The starting design is a nanobody aimed at a phosphoadenosine phosphosulphate reductase domain-containing protein from Pseudomonadota.

Target sequence: MRDPFKIEQPTCISFSGGRTSAYMLWRVLQANGGLPADAVVCFANTGKEVEATLRFVRDCAEHWQVPIHWLEYRPIEPGFVVVDFDTASRAGEPFEMLVRKRQYLPNPVARGCH

Starting nanobody: QVQLQESGGGLVQAGGSLRLSCAASGNTSSIAYLGWYRQAPGKEREFVAGILAVLTTYADSVKGRFTISRDNAKNTVYLQMNSLKPEDTAVYYCAAILTGSADIYWGQGTQVTVSS

In silico complex, binder last:
């Protein structure tokens, strides 16, 4: 059985800022001796997270010395923007824009992180 | 605050190759994402390939034929297009997303024409 936490190809790792995703990321880091050069960690911000979750995502990136890319949905191409802790939506704007679109528009980059 | 300039388009026979370049200038240190998009006459603009940090993603129609890459020293992203088909004929646009900006930056496009 192969090690499910070993990274052997370009990979997007979804990080939700929850306890389970933090454990999964930690396991990946342990199995690979840090974040492999061909792996990317992404946090999809809906704007509906509590502030403690945002702080936890920021703190995990600092503690593990791992870049975490913060993505937010937008209804126009390319379908997303990249933010950080200071610029991240906190009033649900990405979620509201997605609901108003009425149509689920898969973003190839964001889908690659699932 | 970022300007993008595409180059490398032209006329090529089916089965041939082209390499597109997108040179970025301005606040290039904040660029988080660079992507290639294309628009054929009378059709909607569609995703071709994108790069976020080290992650590359491709549209199904170009997988195995096109390769996106970047040269950070030159602030340039490339699209290597091999095994070109007439249906690849389009204007190709470069797009950039900067961290923390609501704006999406587009180049003016470069024409690629693949003759049969």
């Amino acid at each position: 059985m192969r090690d499910p936490f070993k990274i052997e190809q370009p990979t997007c790792i979804s990080f939700s800022g929850g306890r389970t995703s933090a454990y999964m990321l930690w396991r990946v880091l342990q199995a690979n001796g840090g974040l492999p050069a061909d792996a990317v960690v992404c946090f999809a911000n809906t704007g509906k997270e509590v502030e403690a979750t945002l702080r936890f995502v920021r703190d995990c990136a600092e503690h593990w010395q791992v870049p975490i890319h913060w993505l937010e949905y937008r209804p126009i191409e390319p379908g997303f923007v990249v933010v950080d802790f200071d610029t991240a939506s906190r009033a649900g704007e990405p979620f509201e824009m997605l609901v108003r679109k009425r149509q689920y528009l898969p973003n190839p980059v964001a889908r690659g992180c699932h | 605050q970022v300007q993008l300039q595409e180059s490398g388009g032209g006329l090529v026979q089916a089965g041939g190759s082209l390499r597109l370049s997108c040179a970025a200038s301005g606040n290039t240190s904040s660029i988080a994402y660079l992507g290639w998009y294309r628009q054929a006459p009378g059709k909607e603009r569609e995703f071709v390939a994108g790069i976020l940090a080290v992650l590359t993603t491709y549209a199904d129609s170009v997988k195995g034929r096109f390769t996106i890459s970047r040269d950070n020293a030159k602030n340039t992203v490339y699209l290597q297009m091999n095994s070109l088909k007439p249906e690849d004929t389009a204007v190709y646009y470069c797009a950039a997303i900067l961290t923390g900006s609501a704006d999406i930056y587009w180049g003016q496009g470069t024409q690629v024409t693949v003759s049969s």

Residues are numbered sequentially along each chain, without an antibody numbering scheme. Every structure here is computed rather than measured, and every effect on binding is a prediction drawn from the modelled interface.

The nanobody sits against a target loop containing Glu77 and Pro78 and the strand that follows, Phe80 to Val82. CDR1 contributes Ala32 and Tyr33, while CDR3 lays Ile97 along this stretch and joins Gly100 to the target's Val82 by a backbone hydrogen bond. In CDR2, Leu52 meets the target's Leu71 and Val109, Val54 meets Asp38, and Leu55 meets Cys12. Framework residues, including Tyr37 and Phe47, border the site.

Each trial edits the incumbent, meaning the best design so far.

## Trial 1: Y33I

Does Y33I weaken the interaction with the target? Yes, it is predicted to. In CDR1, Tyr33 touches the target's Pro78, Phe80 and Val109. Isoleucine keeps Phe80 and finds Val82 but loses the other two, and nearby framework contacts shift. The smaller side chain probably covers this hydrophobic surface less well than a ring. Tyr33 stays.

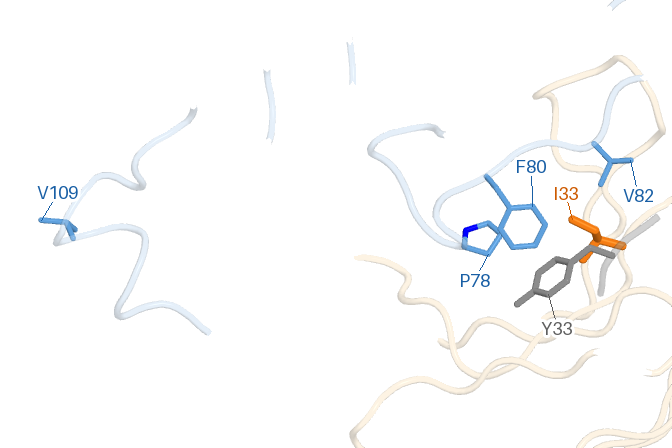
Y33I beside the target's Pro78, Phe80, Val82 and Val109, with the old side chain gray, the new one orange and target residues blue. The close-ups each come from a single predicted structure, whose polar contacts are dashed; the description keeps to bonds found in a majority of the models.

## Trial 2: I97Y

Which way does I97Y shift affinity? Downward, and the predicted drop is large. Ile97 of CDR3 lies against the target's Pro78, Phe80, Val81 and Val82. With tyrosine, no reliable docking emerges, so the new contacts are unknown. The ring may be too bulky here, and the edit is dropped.

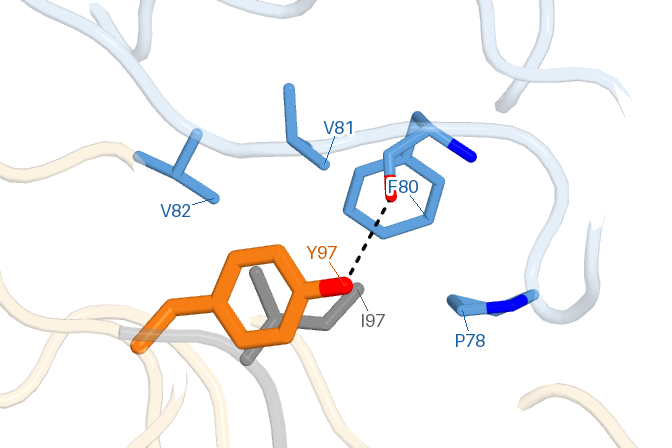
I97Y with the target's Pro78 and Phe80 to Val82.

## Trial 3: Y33F, I97S, L98Y, A102P

Is the variant with Y33F, I97S, L98Y and A102P worse at binding than the incumbent? Yes, it is predicted to be far worse, and its placement is uncertain. The binder's Tyr33 and Ile97 both cover the target's Pro78 and Phe80, whereas Leu98 and Ala102 in CDR3 only graze the strand. Serine removes much hydrophobic surface, but no edit can be blamed alone. None is kept.

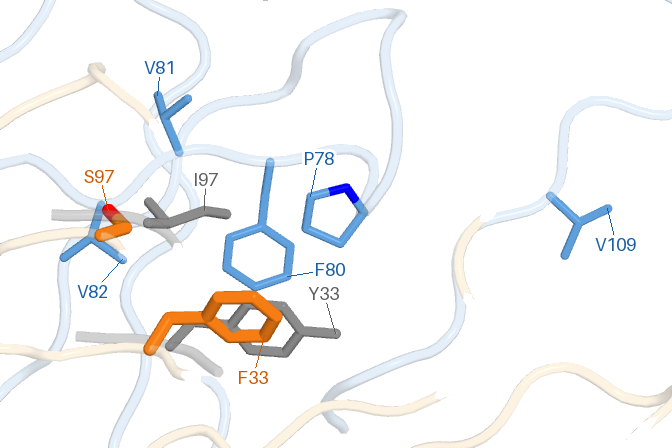
Y33F and I97S with the target's Pro78, Phe80 to Val82 and Val109.

## Trial 4: I97L

What is the verdict on I97L? It is predicted to be beneficial. Leucine touches the same target residues as isoleucine, Pro78 and Phe80 to Val82, so the contacts do not explain the gain. Branching one carbon farther from the backbone may give a better fit at the same size. Leu97 joins the incumbent.

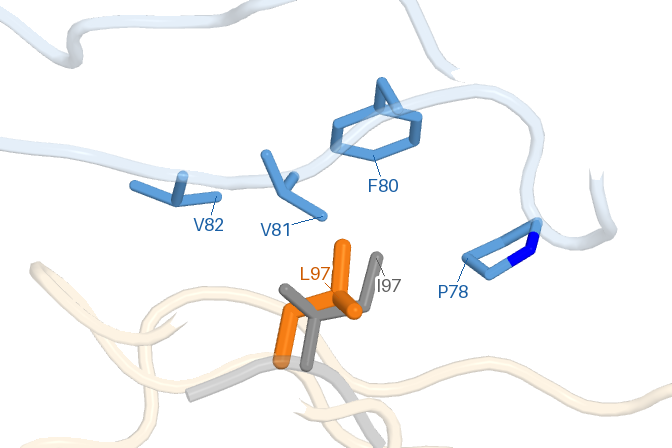
I97L with the target's Pro78 and Phe80 to Val82.

## Trial 5: Y33W

How would you judge Y33W for binding? Favourably, as predicted binding goes up. In the incumbent, Tyr33 now touches only the target's Phe80, and tryptophan reaches Pro78 too. Its broader ring plausibly covers more of the patch, consistent with the loss seen for isoleucine. Other contacts shift, with the binder's Tyr37 gaining a hydrogen bond to Glu77 and its Leu97 and Thr99 leaving Val82. Trp33 is carried forward.

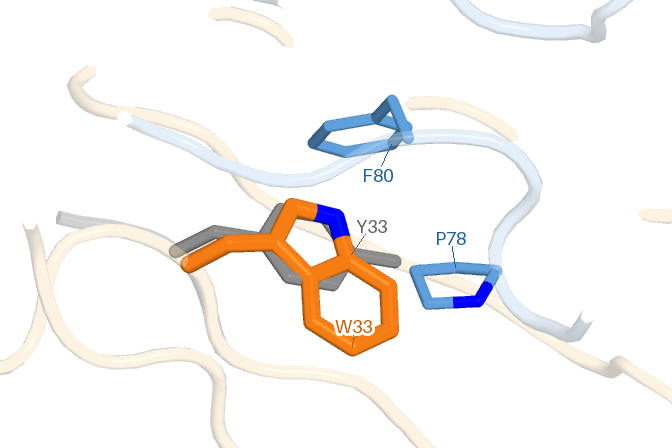
Y33W with the target's Pro78 and Phe80.

## Trial 6: G100M

What is the likely effect of G100M? A large loss in binding is predicted. Methionine preserves this CDR3 position's backbone hydrogen bond with the target's Val82 and adds contact with Asp84 and Thr87, but the binder's Thr99 loses Val83 and Asp84. Perhaps the loop needs glycine's flexibility, or the added side chain displaces its neighbour. Gly100 stays.

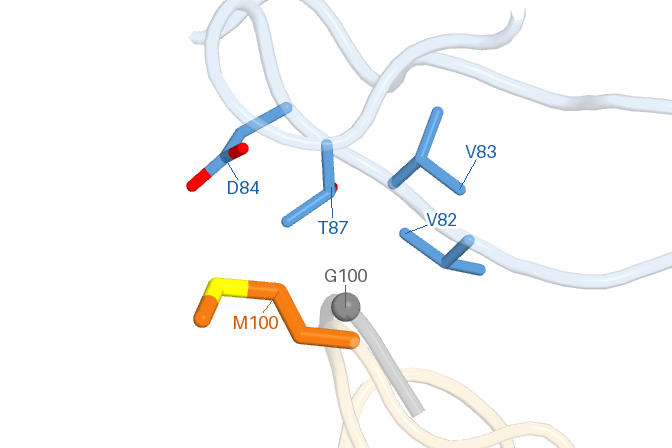
G100M with the target's Val82, Val83, Asp84 and Thr87.

## Trial 7: L52I, L55W, L97F, I104L

Do L52I, L55W, L97F and I104L together weaken the interaction? Yes, severely in the prediction, which finds no dependable pose. In CDR2, Leu52 had rested against the target's His69 and Leu71, and Leu55 against Cys12 and Val40. In CDR3, Leu97 had covered Pro78 and Phe80, with Ile104 at the margin. The new rings may crowd the site, though their effects cannot be separated. The incumbent stands.

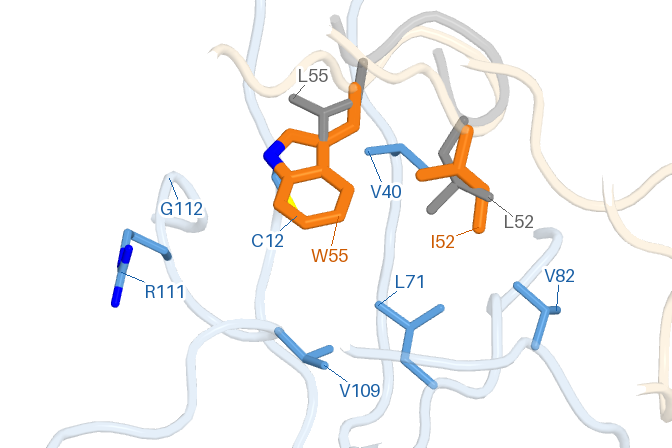
L55W and L52I amid target residues including Cys12, Val40 and Leu71.

## Trial 8: T99I

Which way does T99I move affinity? Neither way, as predicted affinity is about the same. Threonine and isoleucine at this CDR3 position both touch the target's Val83 and Asp84. Both branch next to the backbone, and the hydroxyl appears dispensable. The incumbent keeps Thr99.

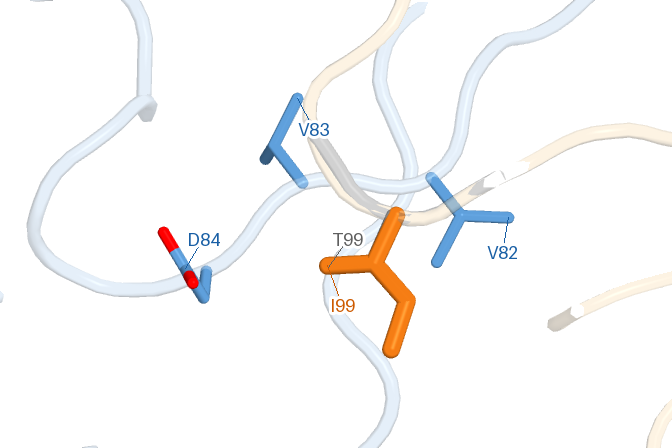
T99I with the target's Val82, Val83 and Asp84.

## Trial 9: I104P

Is the I104P variant a worse binder than the incumbent? No, it is predicted to be equivalent. Ile104 of CDR3 only brushes the target's Glu77 and Pro78, and proline brushes just Glu77. There is probably little contact to lose. Ile104 stays.

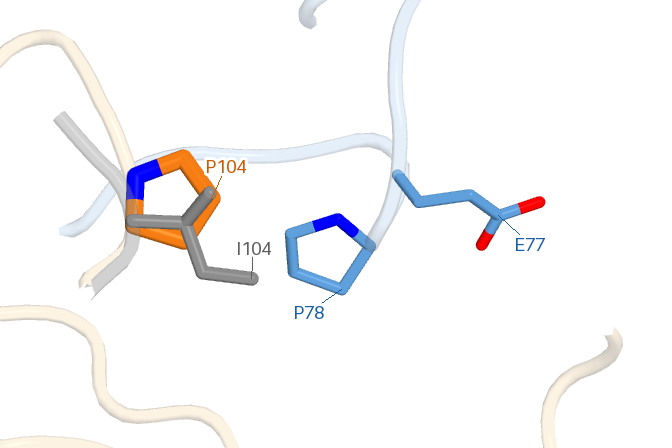
I104P with the target's Glu77 and Pro78.

## Trial 10: L52H, V54H, L55F, G100M

What is the verdict on L52H, V54H, L55F and G100M? They are predicted to be strongly detrimental, and the nanobody docks differently. CDR2 leaves the target's His69, Leu71, Asp38, Cys12 and Val40. Its His52 now hydrogen-bonds to Arg74 and His54 to Asp84, while Phe55 lies along Val82 to Asp84. The binder's Met100 gives up the Val82 bond and moves to Glu93, Glu96 and Arg100.

These new contacts apparently cannot replace the old ones. G100M is costly alone, so the share of the CDR2 edits is unclear. None is kept.

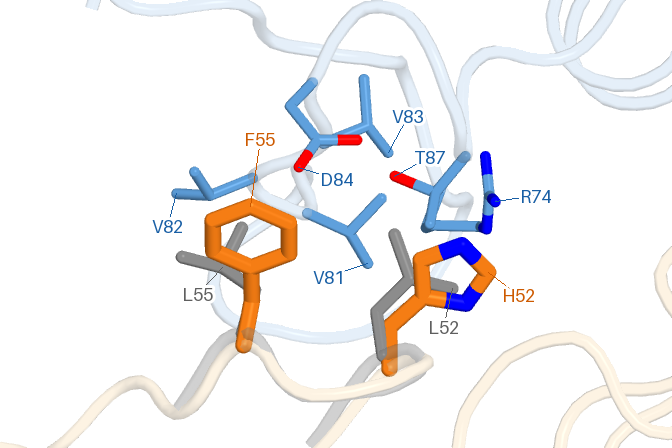
L52H and L55F with the target's Arg74, Val81 to Asp84 and Thr87, the old binder laid onto the new pose.

## Trial 11: V54S, T99I, A102Q, D103E

How would you rate V54S, T99I, A102Q and D103E together? They are favourable, with predicted binding going up. In CDR2, Ser54 trades valine's contact with the target's Asp38 for a hydrogen bond to the backbone of Ala37. In CDR3, Gln102 hydrogen-bonds to the target's Arg74, where alanine merely grazed Val81. Ile99 keeps threonine's partners, and position 103 makes no lasting contact before or after.

The new hydrogen bonds to target loops are a plausible explanation, especially as T99I alone is neutral, but neither is tested in isolation. All four edits enter the incumbent.

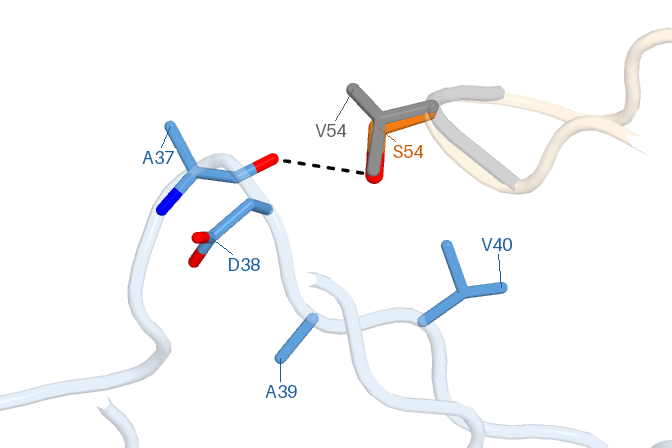
V54S with the target's Ala37, Asp38, Ala39 and Val40.

## Trial 12: L97Q

What is L97Q likely to do? It is predicted to cause a large loss in binding. Leucine's packing against the target's Pro78 and Phe80 gives way to contact with Val81 and hydrogen bonds to the backbone of Phe80 and Val82. The binder's Tyr37 also loses its bond to Glu77. Polar bonds seem a poor substitute for hydrophobic fit here, and Leu97 stays.

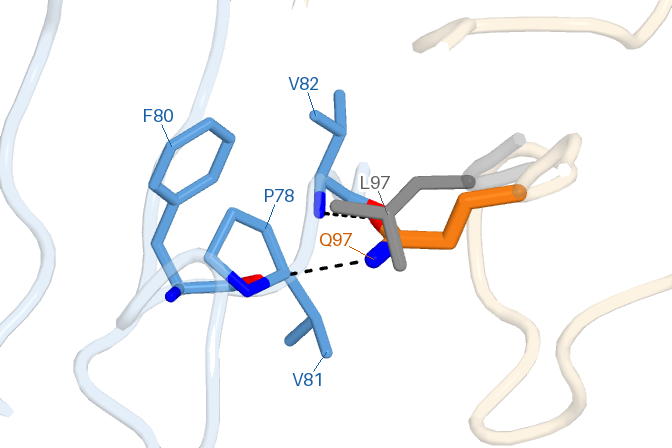
L97Q with the target's Pro78 and Phe80 to Val82.

## Trial 13: L97D

Does L97D weaken the interaction? Yes, the predicted weakening is large. Aspartate leaves the target's Pro78 and Phe80 for Val81 and Val82, hydrogen-bonding to the latter's backbone, and the bond from the binder's Tyr37 to Glu77 is again lost. A charge among nonpolar side chains probably pays heavily for shedding its water. The edit is dropped.

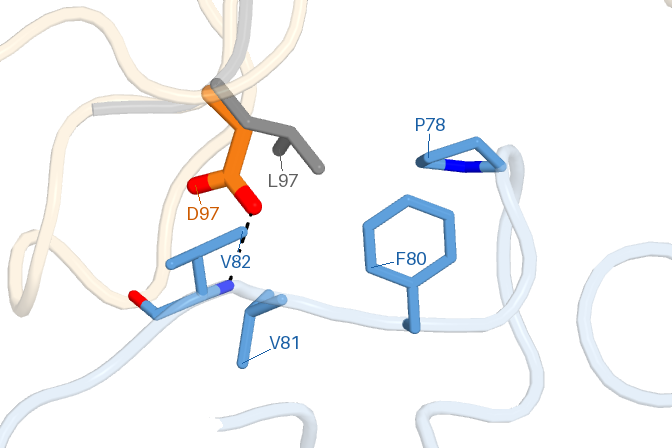
L97D with the target's Pro78 and Phe80 to Val82.

## Trial 14: Q102D

In which direction does Q102D shift affinity? In neither, with predicted affinity essentially unchanged. The hydrogen bond from this CDR3 position to the target's Arg74 becomes a salt bridge. Competition from water may cancel the extra attraction. Gln102 stays.

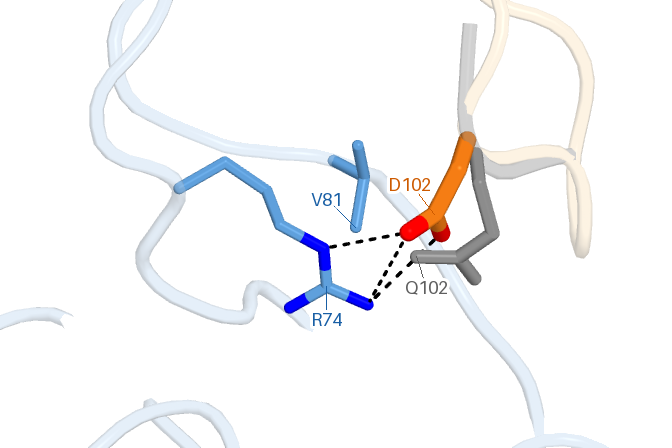
Q102D with the target's Arg74 and Val81.

## Trial 15: I99E

Is the I99E variant worse at binding than the incumbent? Yes, it is predicted to be worse. Isoleucine's contact with the target's Val83 and Asp84 is replaced by a negative charge close to Asp84. Repulsion and lost packing are likely causes, since uncharged threonine and isoleucine do equally well. Ile99 stays.

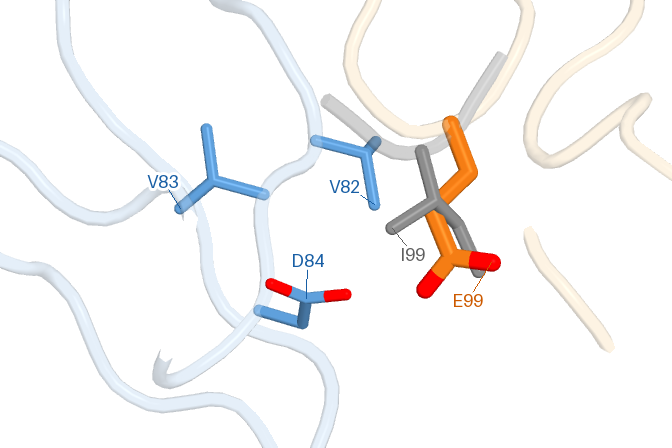
I99E with the target's Val82, Val83 and Asp84.

## Trial 16: A32P, L52V, L55I, I104Y

What is the verdict on A32P, L52V, L55I and I104Y? They are predicted to be highly detrimental, leaving no trustworthy docking. Ala32 of CDR1 had touched the target's Val82, the CDR2 leucines had covered His69, Leu71, Cys12 and Val40, and Ile104 was peripheral. Proline may distort CDR1, or the reshaped CDR2 side chains may fall short, but the cause is unresolved. The incumbent stands.

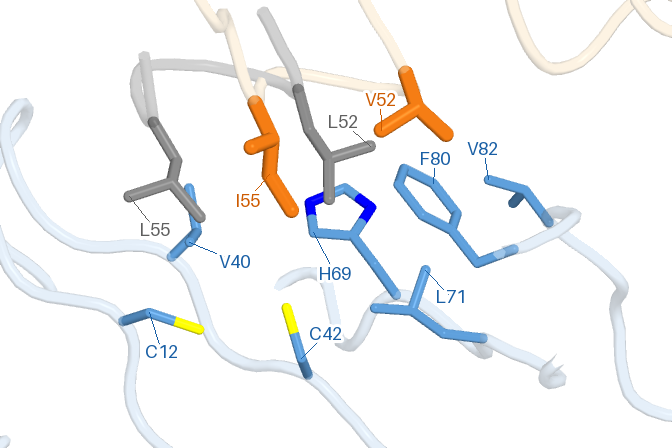
L52V and L55I amid target residues including Cys12, Val40, His69 and Leu71.

## Trial 17: L98I

How would you judge L98I? It is neutral, with predicted binding flat. Either side chain at this CDR3 position only skims the target's Val82, so its shape probably matters little. Leu98 stays.

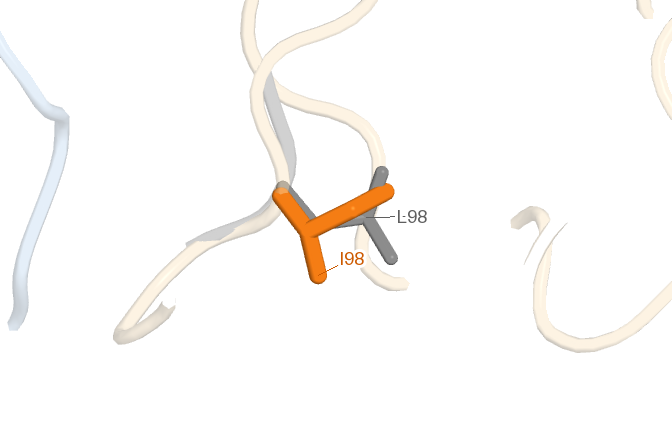
L98I, with no target residue near enough to be drawn.

## Trial 18: A32V, W33M, G100Q, Q102G

What is the likely effect of A32V, W33M, G100Q and Q102G? A large loss in binding is predicted, with no reliable pose. The binder's Ala32 and Gly100 had engaged the target's Val82, Trp33 had covered Pro78 and Phe80, and Gln102 had bonded to Arg74. Losing the ring and the glycine echoes earlier setbacks, though neither is isolated here. None of the edits is kept.

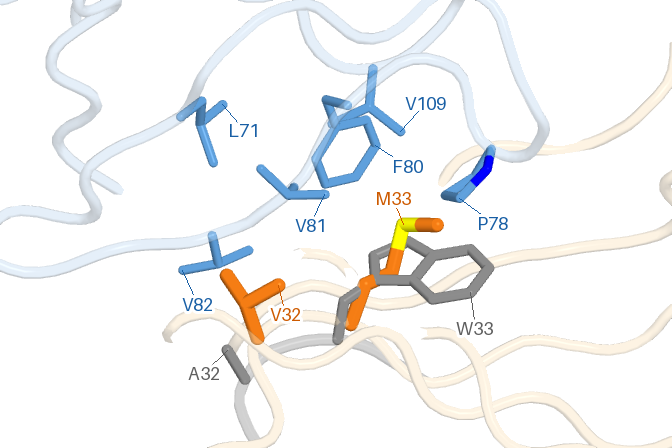
W33M and A32V near target residues including Pro78, Phe80 and Val82, the variant laid onto the earlier design's pose.

## Trial 19: S101N

Does S101N weaken the interaction? No, it is predicted to be essentially unaffected. Serine and asparagine at this CDR3 position both make only glancing contact with the target's Val81 and Val82, which probably leaves little to change. Ser101 stays.

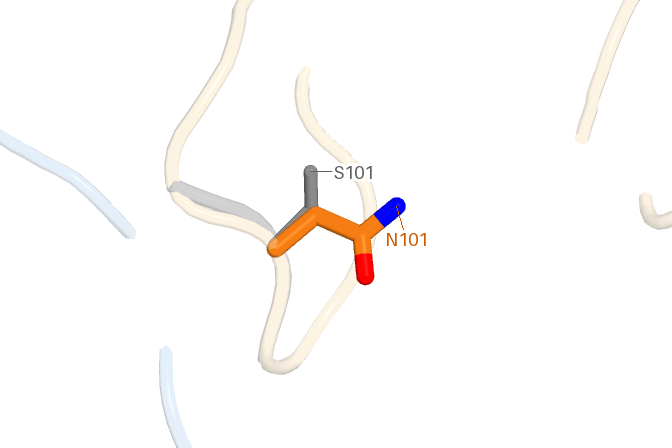
S101N, with no target residue close enough to be shown.

## The final design

The best design is the incumbent from trial 11, carrying Y33W, V54S, I97L, T99I, A102Q and D103E. It is predicted to bind far better than the start, and its interface is modelled with confidence.

Final sequence: QVQLQESGGGLVQAGGSLRLSCAASGNTSSIAWLGWYRQAPGKEREFVAGILASLTTYADSVKGRFTISRDNAKNTVYLQMNSLKPEDTAVYYCAALLIGSQEIYWGQGTQVTVSS

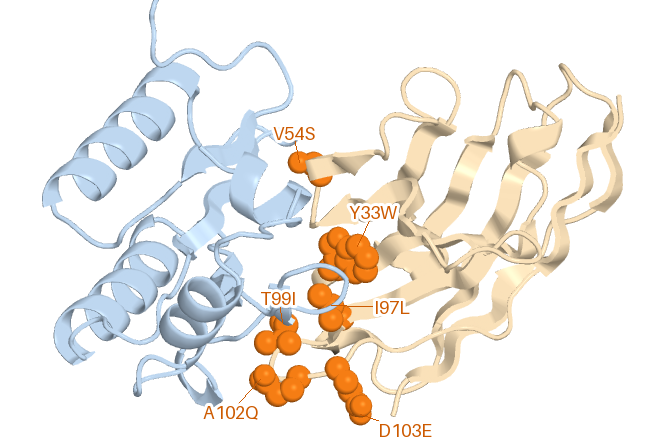
The final complex, with the target pale blue, the binder pale orange and side chains that differ from the start as orange spheres.

The predictions favour hydrophobic cover for the target's Pro78 and Phe80, supplied by a broad aromatic ring at binder position 33 and leucine at 97. They disfavour tyrosine, glutamine or aspartate at 97, even when new hydrogen bonds form. They also favour glycine at 100, bonded backbone to backbone with the target's Val82, and an uncharged residue at 99, where an acid would face Asp84.

Around this core, the favoured design has polar partners for the target's loops: Tyr37 for Glu77, Ser54 for the Ala37 backbone, and glutamine at 102 for Arg74, where aspartate serves equally. The binder's Ala32, Leu52 and Leu55 seem worth keeping, although they are only ever changed alongside other residues. Positions 98, 101 and 104 tolerate the single edits tried, with no predicted gain.